Student: How does a binder grip a site where exposed aromatic and aliphatic side chains lie among charged ones? The target is a winged helix-turn-helix domain-containing protein from Alloprevotella.

Target sequence: MFTEKVGELAGKIWVALNENGKLTGKELKKYIKVRADKELYLGLGWLLREDKIDVTESDKEILVVLK

Starting minibinder: SEEEEDDDDDEGLPDEAAARKLERIVRILVSALREFSALLEEAGSPRPREDFLTRAKMLLLTFRVKVDRSPDTPQVRRAAAELKRRLEAEIAAQ

Backbone model:
């Protein structure tokens, strides 16, 4: 199911942020080993819906942090 | 883009190549927007428009970041403006 796969990606992102604190989009991609940027955005969207993260811009990077 | 190398040179790309890269990025972002809409329709939401716009705002921020990494030239600025309009039109259509 599409939503089940996105939820699994979101879980990996959450773990990465919990273990490392604030991470850039580039660092997240490496940490969770996704190949497609769309997978990252879908996982971030899931966490945004659940109000678990903030996404901001910092010096030519997106920056993600747990609330 | 780059692999662990210290060589992240989007600013070094010729204008035409930078514009093509931004276009590929917008196609990915539009695809993600459409999947956000499908997800919200399938799963439901107490505030579906608000939830969609929160995700769309993240994608607009992402696009701005990609433009900031591109050469700052008139050709690239024109391409980025057109692509931003396309992304905004998609957001409005959803």
């Amino acid at each position: 199911m599409f939503t089940e796969k996105v939820g699994e990606l979101a879980g990996k992102i959450w773990v990465a942020l919990n273990e490392n604190g604030k991470l850039t989009g580039k660092e997240l991609k490496k940490y969770i080993k996704v190949r497609a940027d769309k997978e990252l955005y879908l996982g971030l969207g899931w966490l945004l819906r659940e109000d678990k993260i903030d996404v901001t811009e910092s010096d030519k990077e997106i920056l993600v942090v747990l609330k | 883009s780059e692999e662990e190398e210290d060589d992240d040179d989007d600013e070094g790309l010729p204008d035409e190549a930078a514009a093509r890269k931004l276009e590929r990025i917008v196609r990915i972002l539009v695809s993600a927007l459409r999947e956000f809409s499908a997800l919200l329709e399938e799963a439901g939401s107490p505030r579906p428009r608000e939830d969609f716009l929160t995700r769309a705002k993240m994608l607009l921020l992402t696009f701005r970041v990609k433009v900031d990494r591109s050469p700052d030239t008139p050709q690239v600025r024109r391409a980025a403006a057109e692509l931003k309009r396309r992304l905004e039109a998609e957001i409005a259509a959803q």

Tutor: It must cover the greasy surface while giving the charges suitable partners. All structures and binding outcomes here are computed predictions, not experimental measurements.

Student: Take L29I with F36L. In binder helix 2, Leu29 touches target Tyr41, and Phe36 covers target Tyr41, Leu42 and Gly45. What is the predicted effect on binding?

Tutor: Negative, so the starting design stays. The mutant cannot be placed reliably on the target. Losing the ring or moving the branch point may spoil packing, but the two substitutions cannot be separated here.

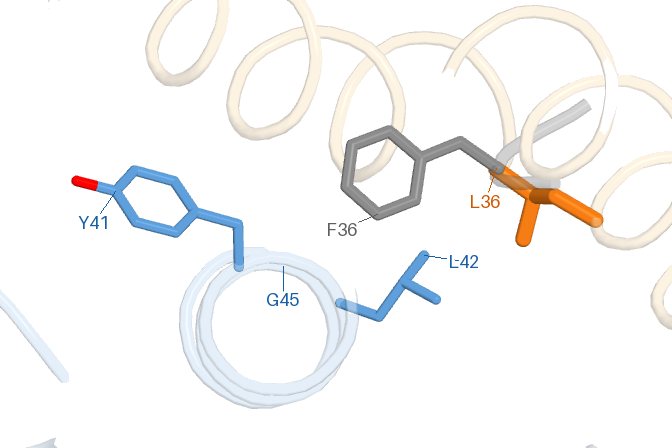
F36L is shown with the old side chain gray, the new one orange, and target Tyr41, Leu42 and Gly45 blue. In every panel, a dashed line is a polar contact in that particular model; some don't hold up in repeat predictions, and the text doesn't count them.

Student: L61K changes a helix 3 leucine lying against target strand residues Val55, Thr56 and Glu57. Is predicted binding better, worse or the same?

Tutor: Far worse, and the leucine stays. No dependable bound arrangement emerges. Lysine probably puts a charge where the strand needs nonpolar cover.

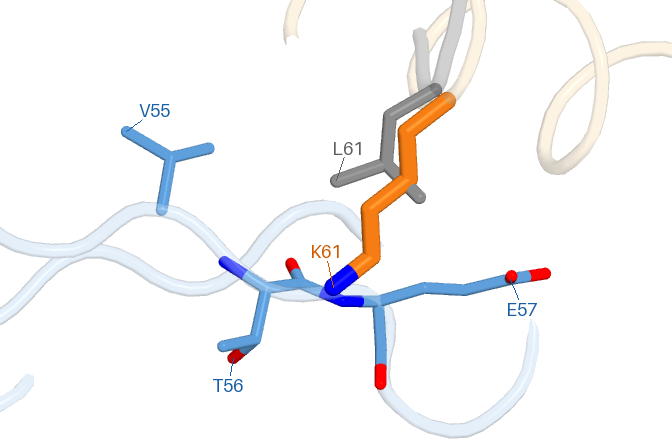
L61K is laid onto the earlier design's pose beside target Val55, Thr56 and Glu57.

Student: Binder Thr62, also in helix 3, touches target Tyr41. Is T62I expected to bind more strongly or more weakly?

Tutor: Much more strongly, making this the best design so far. The new isoleucine touches both Tyr41 and the target's own Ile62. Replacing a hydroxyl with hydrocarbon likely fills the greasy space between them.

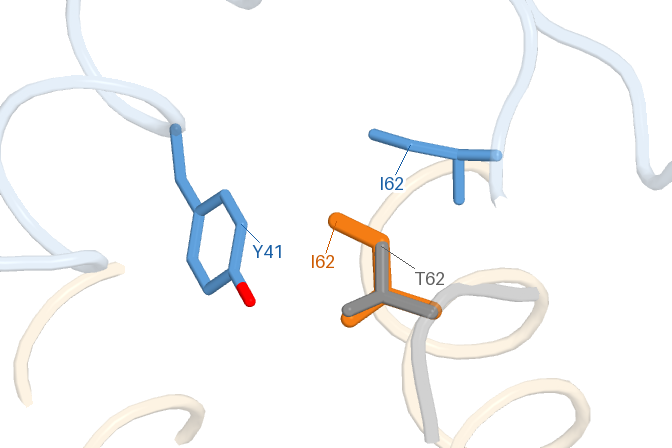
T62I is shown with target Tyr41 and Ile62.

Student: Binder Glu35 touches target Phe2 and Leu42 and pairs with Lys38, while binder Asp68 sits near target Glu57. True or false: E35D with D68K is predicted to favor binding over the best design so far.

Tutor: True, and both carry forward. Asp35 keeps the same partners. Lys68 forms a salt bridge with Glu57 and a hydrogen bond to the backbone of target Asp59. Turning repulsion into attraction is a plausible reason, though neither substitution appears alone.

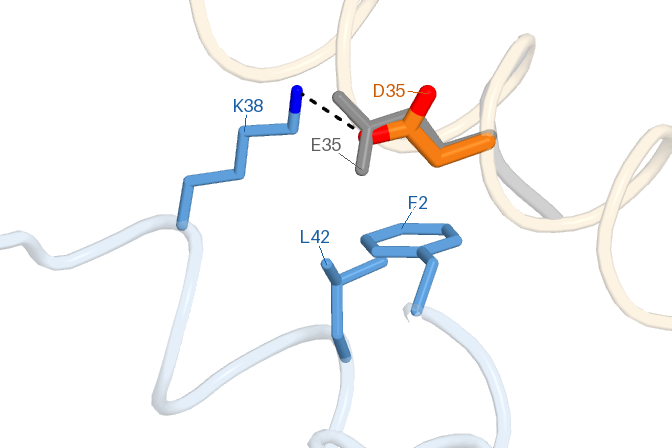
E35D is shown with target Phe2, Lys38 and Leu42.

Student: In binder helix 3, Arg55 lies against target Gly45 and Arg49, hydrogen bonding to the glycine's backbone. What is the modelled effect of R55F?

Tutor: Positive, and it joins the best design so far. Phe55 rests on target Tyr41, Leu42 and Gly45, while binder Leu39 and Ala43 gain contact with target Trp46. Glycine leaves room for a ring, and removing a positive charge beside Arg49 probably helps offset the lost hydrogen bond.

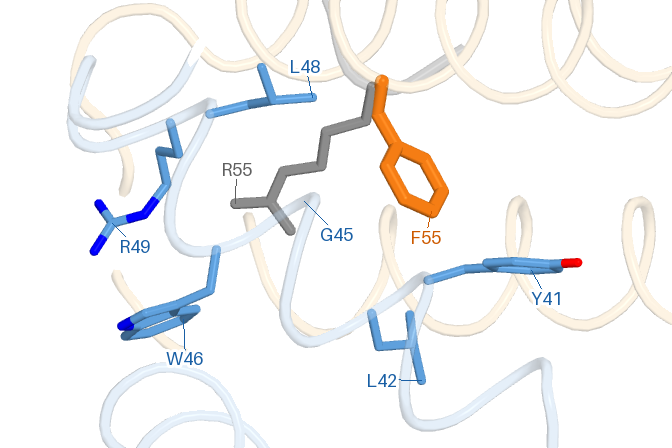
R55F is shown with target residues including Tyr41, Leu42, Gly45 and Arg49.

Student: S1G and S45A alter binder loops. Ser1 has no lasting target contact, and Ser45 grazes target Arg49. Is the prediction better, worse or the same?

Tutor: About the same, so neither is kept. Gly1 finds no steady partner and Ala45 still only brushes Arg49, so there seems little to gain or lose.

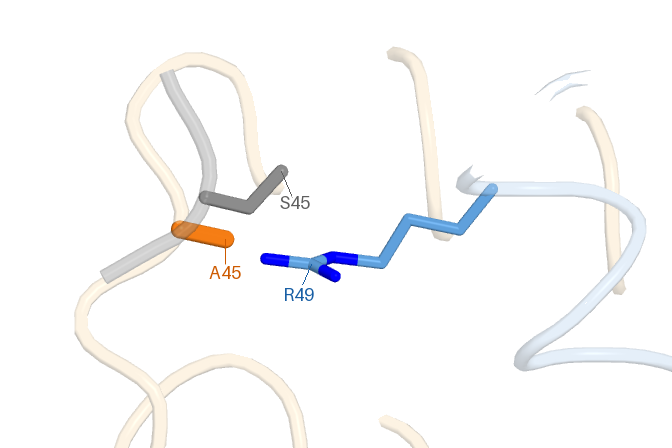
S45A is shown with target Arg49.

Student: In helix 3, binder Thr54 touches target Leu48, and binder Leu59 touches target Tyr41. Does T54W with L59F give a stronger or weaker predicted binder?

Tutor: Much weaker, and both are dropped. Trp54 hardly reaches Leu48. Phe59 touches Tyr41, but binder Met58 no longer does. The larger rings may disturb the fit, with each one's share unclear.

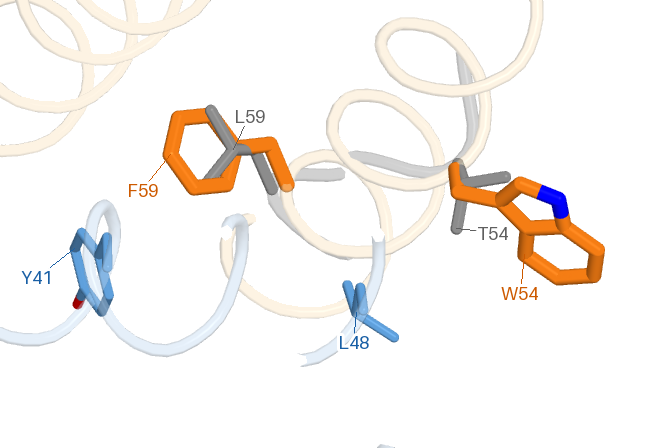
L59F and T54W are shown with target Tyr41 and Leu48.

Student: True or false: S45W, at the binder serine that skims target Arg49, is expected to favor binding.

Tutor: False; predicted binding is essentially unaffected, and serine stays. Trp45 lies against target Trp46 and Arg49, but binder Ala43 loses Trp46 and binder Leu39 loses target Thr3. The gains and losses may cancel.

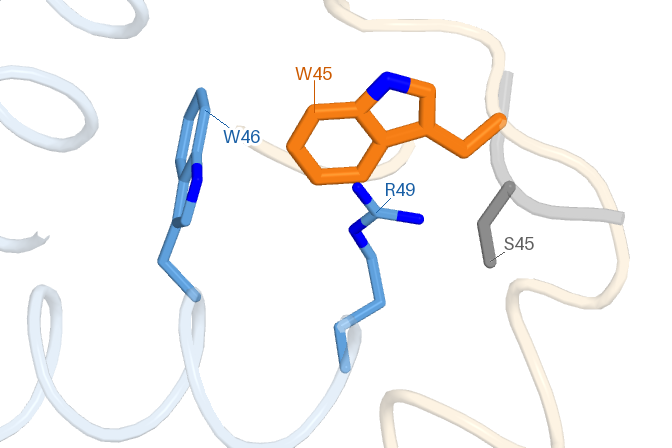
S45W is shown with target Trp46 and Arg49.

Student: Binder Arg64 forms a salt bridge with target Glu57, and its helix 3 neighbor Val65 touches target Glu57, Lys60 and Glu61. What is the computed effect of R64K with V65I?

Tutor: Neutral, so neither carries forward. Lys64 keeps the bridge, and Ile65 adds contact with target Ile62. Both seem to do much the same job as before.

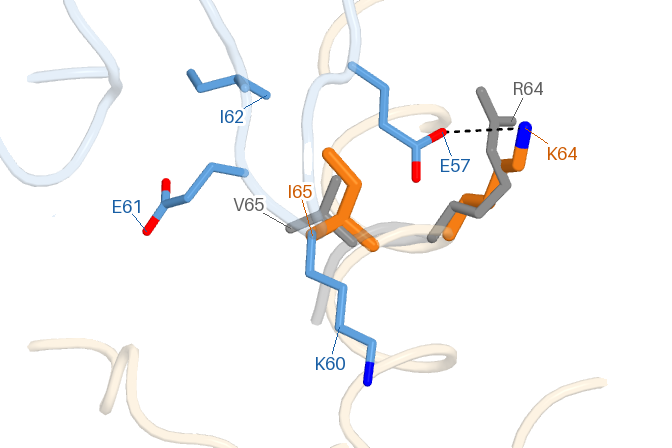
V65I and R64K are shown with target Glu57, Lys60, Glu61 and Ile62.

Student: Ala43 in binder helix 2 touches target Trp46. Is A43L predicted to be better, worse or the same?

Tutor: Much the same, and alanine stays. Leu43 reaches target Thr3, Trp46 and Arg49, while binder Leu39 loses target Val6. Extra bulk here may just redistribute the packing.

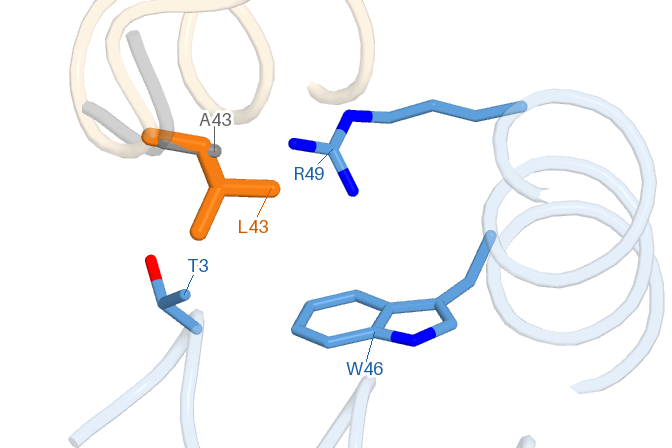
A43L is shown with target Thr3, Trp46 and Arg49.

Student: Arg69 in binder helix 3 leans on target Lys60 and hydrogen bonds to its backbone. Is modelled binding stronger or weaker with R69L?

Tutor: Neither, about on par, so arginine remains. Leucine still touches Lys60 without the hydrogen bond, suggesting that this bond adds little.

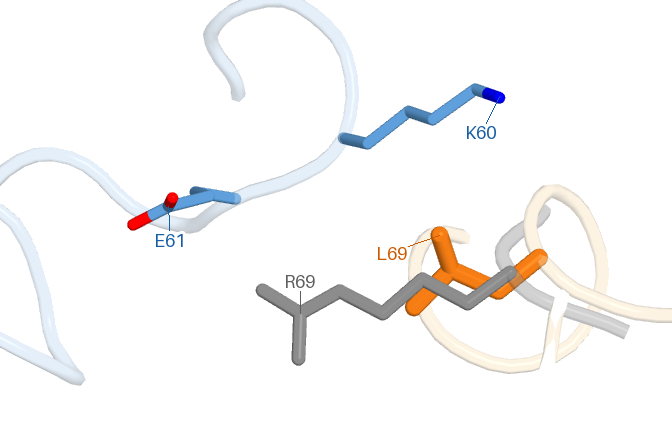
R69L is shown with target Lys60 and Glu61.

Student: Glu11 in binder helix 1 pairs with target Lys60. Binder Asp35 pairs with target Lys38 and touches Phe2 and Leu42. True or false: E11W with D35S is predicted to favor binding.

Tutor: False; the prediction hardly moves, and neither is kept. Trp11 has no stable partner, while Ser35 hydrogen bonds to Lys38 and touches Leu42. That bond, and a new salt bridge from binder Asp9 to target Lys26, may compensate for the lost pairs.

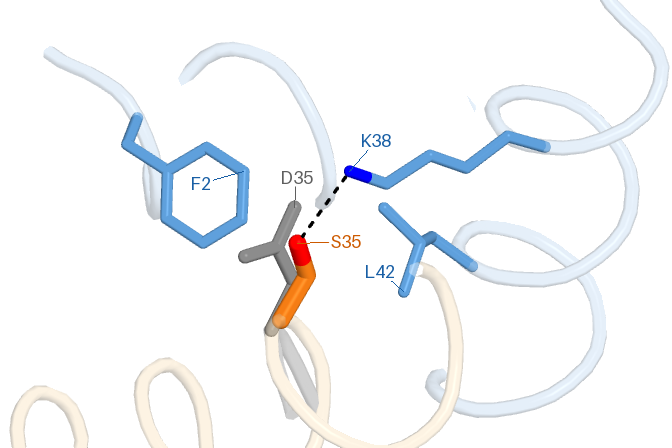
D35S is shown with target Phe2, Lys38 and Leu42.

Student: L59Y replaces the binder leucine against target Tyr41. What is its predicted effect?

Tutor: Strongly negative, so leucine stays. Tyr59 touches Tyr41, but binder Phe55 and Met58 both lose contact with that ring. Met58 also loses it in the mutant containing L59F, which suggests that an aromatic side chain here crowds its neighbors away.

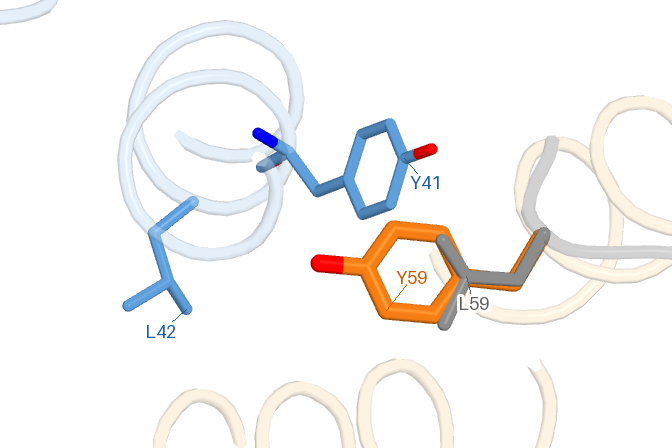
L59Y is shown with target Tyr41 and Leu42.

Student: Binder Glu2, in a loop, has no regular partner, and binder Arg69 holds target Lys60. Is E2Y with R69E computed to be better, worse or the same?

Tutor: About the same, and neither is adopted. Tyr2 stays unengaged. Glu69 touches Lys60 and pairs with target Lys26, while binder Glu11 loses its bridge to Lys60, so one attraction may simply replace another.

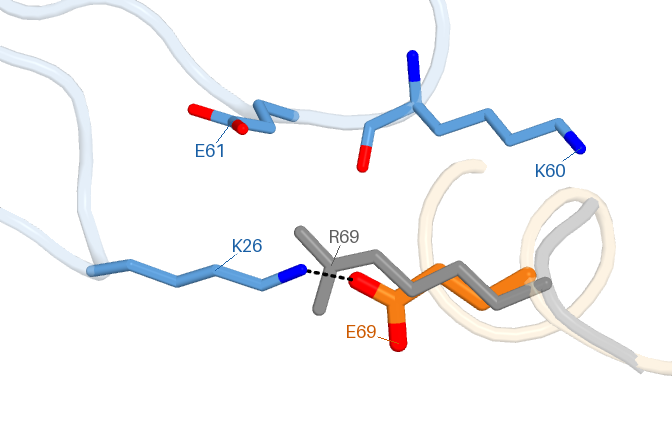
R69E is shown with target Lys26, Lys60 and Glu61.

Student: Met58 in binder helix 3 sits among target Tyr41, Leu44, Leu48 and Val55, and binder Arg64 pairs with target Glu57. Is M58F with R64K expected to bind more strongly or more weakly?

Tutor: Neither, so the best design so far stands. Phe58 touches the same residues and Lys64 retains the salt bridge. This hydrophobic patch appears able to accommodate a ring.

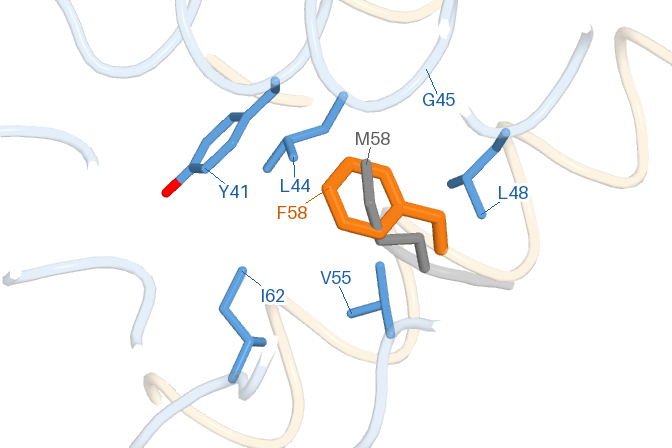
M58F is shown with target residues including Tyr41, Leu44, Leu48 and Val55.

Student: Binder loop residues Ser1 and Glu5 make no persistent target contact. True or false: S1G with E5D favors binding in the model.

Tutor: False; predicted binding is about unchanged, and both are left out. Neither new residue engages the target, which probably explains it. A salt bridge appears between binder Asp7 and target Lys26 without evident benefit.

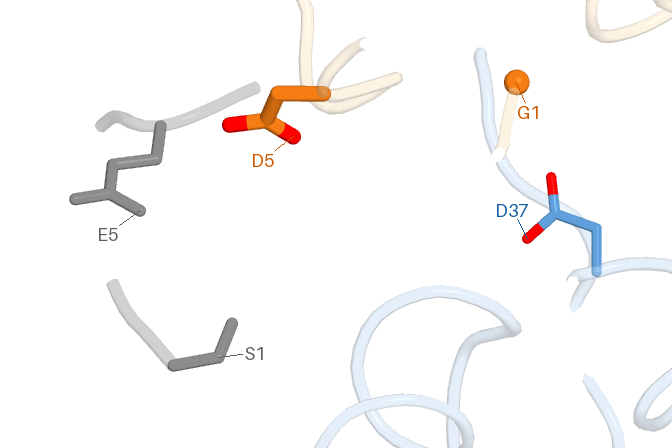
E5D and S1G are shown with target Asp37, with the old binder laid onto the new pose.

Student: Asp8 in binder helix 1 lacks a steady partner, while binder Leu29 touches target Tyr41. What is the predicted effect of D8R with L29K?

Tutor: Neutral, so neither is retained. Arg8 remains unpartnered. Lys29 lies along Tyr41 and hydrogen bonds to it, its hydrocarbon stem perhaps standing in for leucine. That tolerance hints, without proof, that F36L is the costlier half of the earlier pair with L29I.

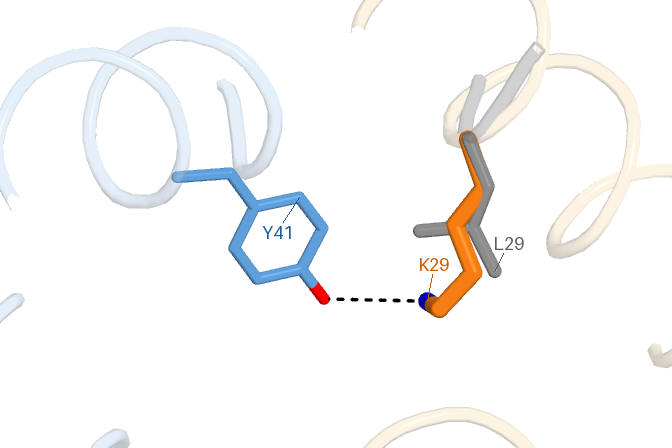
L29K is shown with target Tyr41.

Student: Glu42 in binder helix 2 hydrogen bonds to target Thr3. Is E42Q better, worse or the same in the predictions?

Tutor: Roughly the same, and glutamate stays. Glutamine also bonds to Thr3, so the charge seems unnecessary.

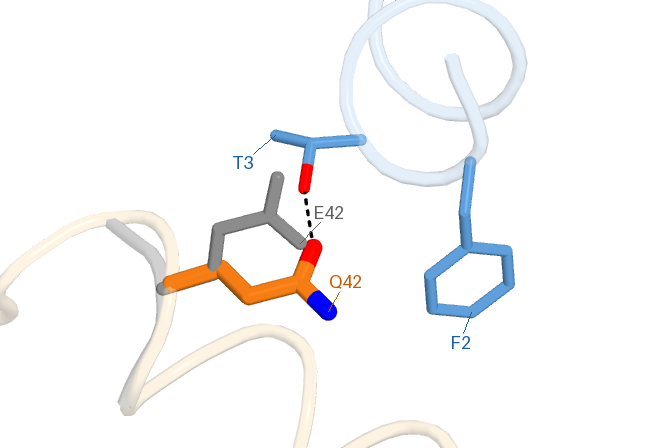
E42Q is shown with target Phe2 and Thr3.

Student: L59I reshapes the binder leucine touching target Tyr41. Is predicted binding stronger or weaker?

Tutor: Neither, about on par, and leucine remains. Ile59 makes no consistent target contact. Leaving room for neighbors apparently matters more here than touching Tyr41.

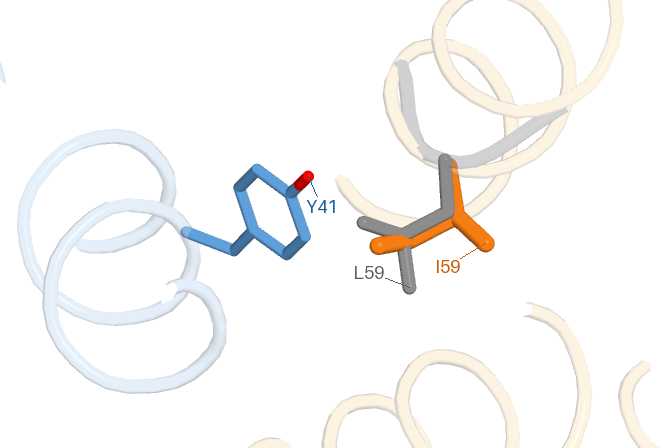
L59I is shown with target Tyr41.

Student: Which design comes out best overall?

Tutor: The one carrying T62I, E35D, D68K and R55F. It ranks far above the start in predicted binding, and its interface is modelled with confidence.

Its sequence: SEEEEDDDDDEGLPDEAAARKLERIVRILVSALRDFSALLEEAGSPRPREDFLTFAKMLLLIFRVKVKRSPDTPQVRRAAAELKRRLEAEIAAQ

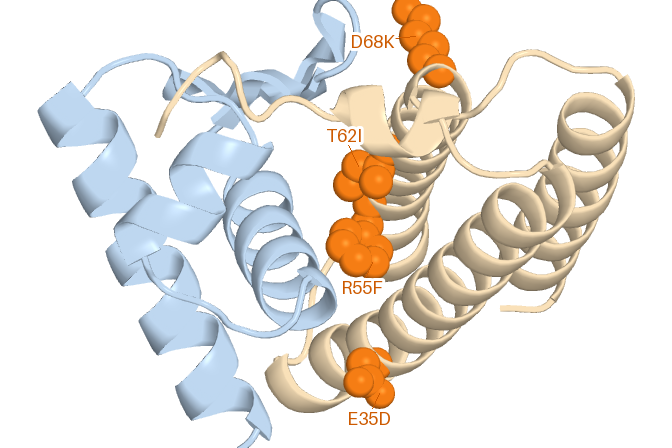
The final complex shows the target in pale blue and the binder in pale orange, with side chains that differ from the start as orange spheres.

Student: What does this target want from a binder?

Tutor: The predictions favor a hydrophobic face built from binder helices 2 and 3. Binder Phe36 and Phe55 lay rings over target Leu42 and Gly45, and binder Met58, Leu61 and Ile62 cover the surface from target Tyr41 to the strands. Single substitutions give the clearest support for phenylalanine at 55, leucine at 61 and isoleucine at 62.

Around that face, the predictions are consistent with positive side chains at binder positions 64 and 68 opposite target Glu57, and hydrogen bond acceptors at 35 and 42 for target Lys38 and Thr3. Extra bulk at binder positions 43 and 45 brings no predicted gain. In the binder, the predictions argue against lysine at 61, arginine at 55 and aromatic rings at 59, and less certainly against shrinking Phe36 or placing tryptophan at 54.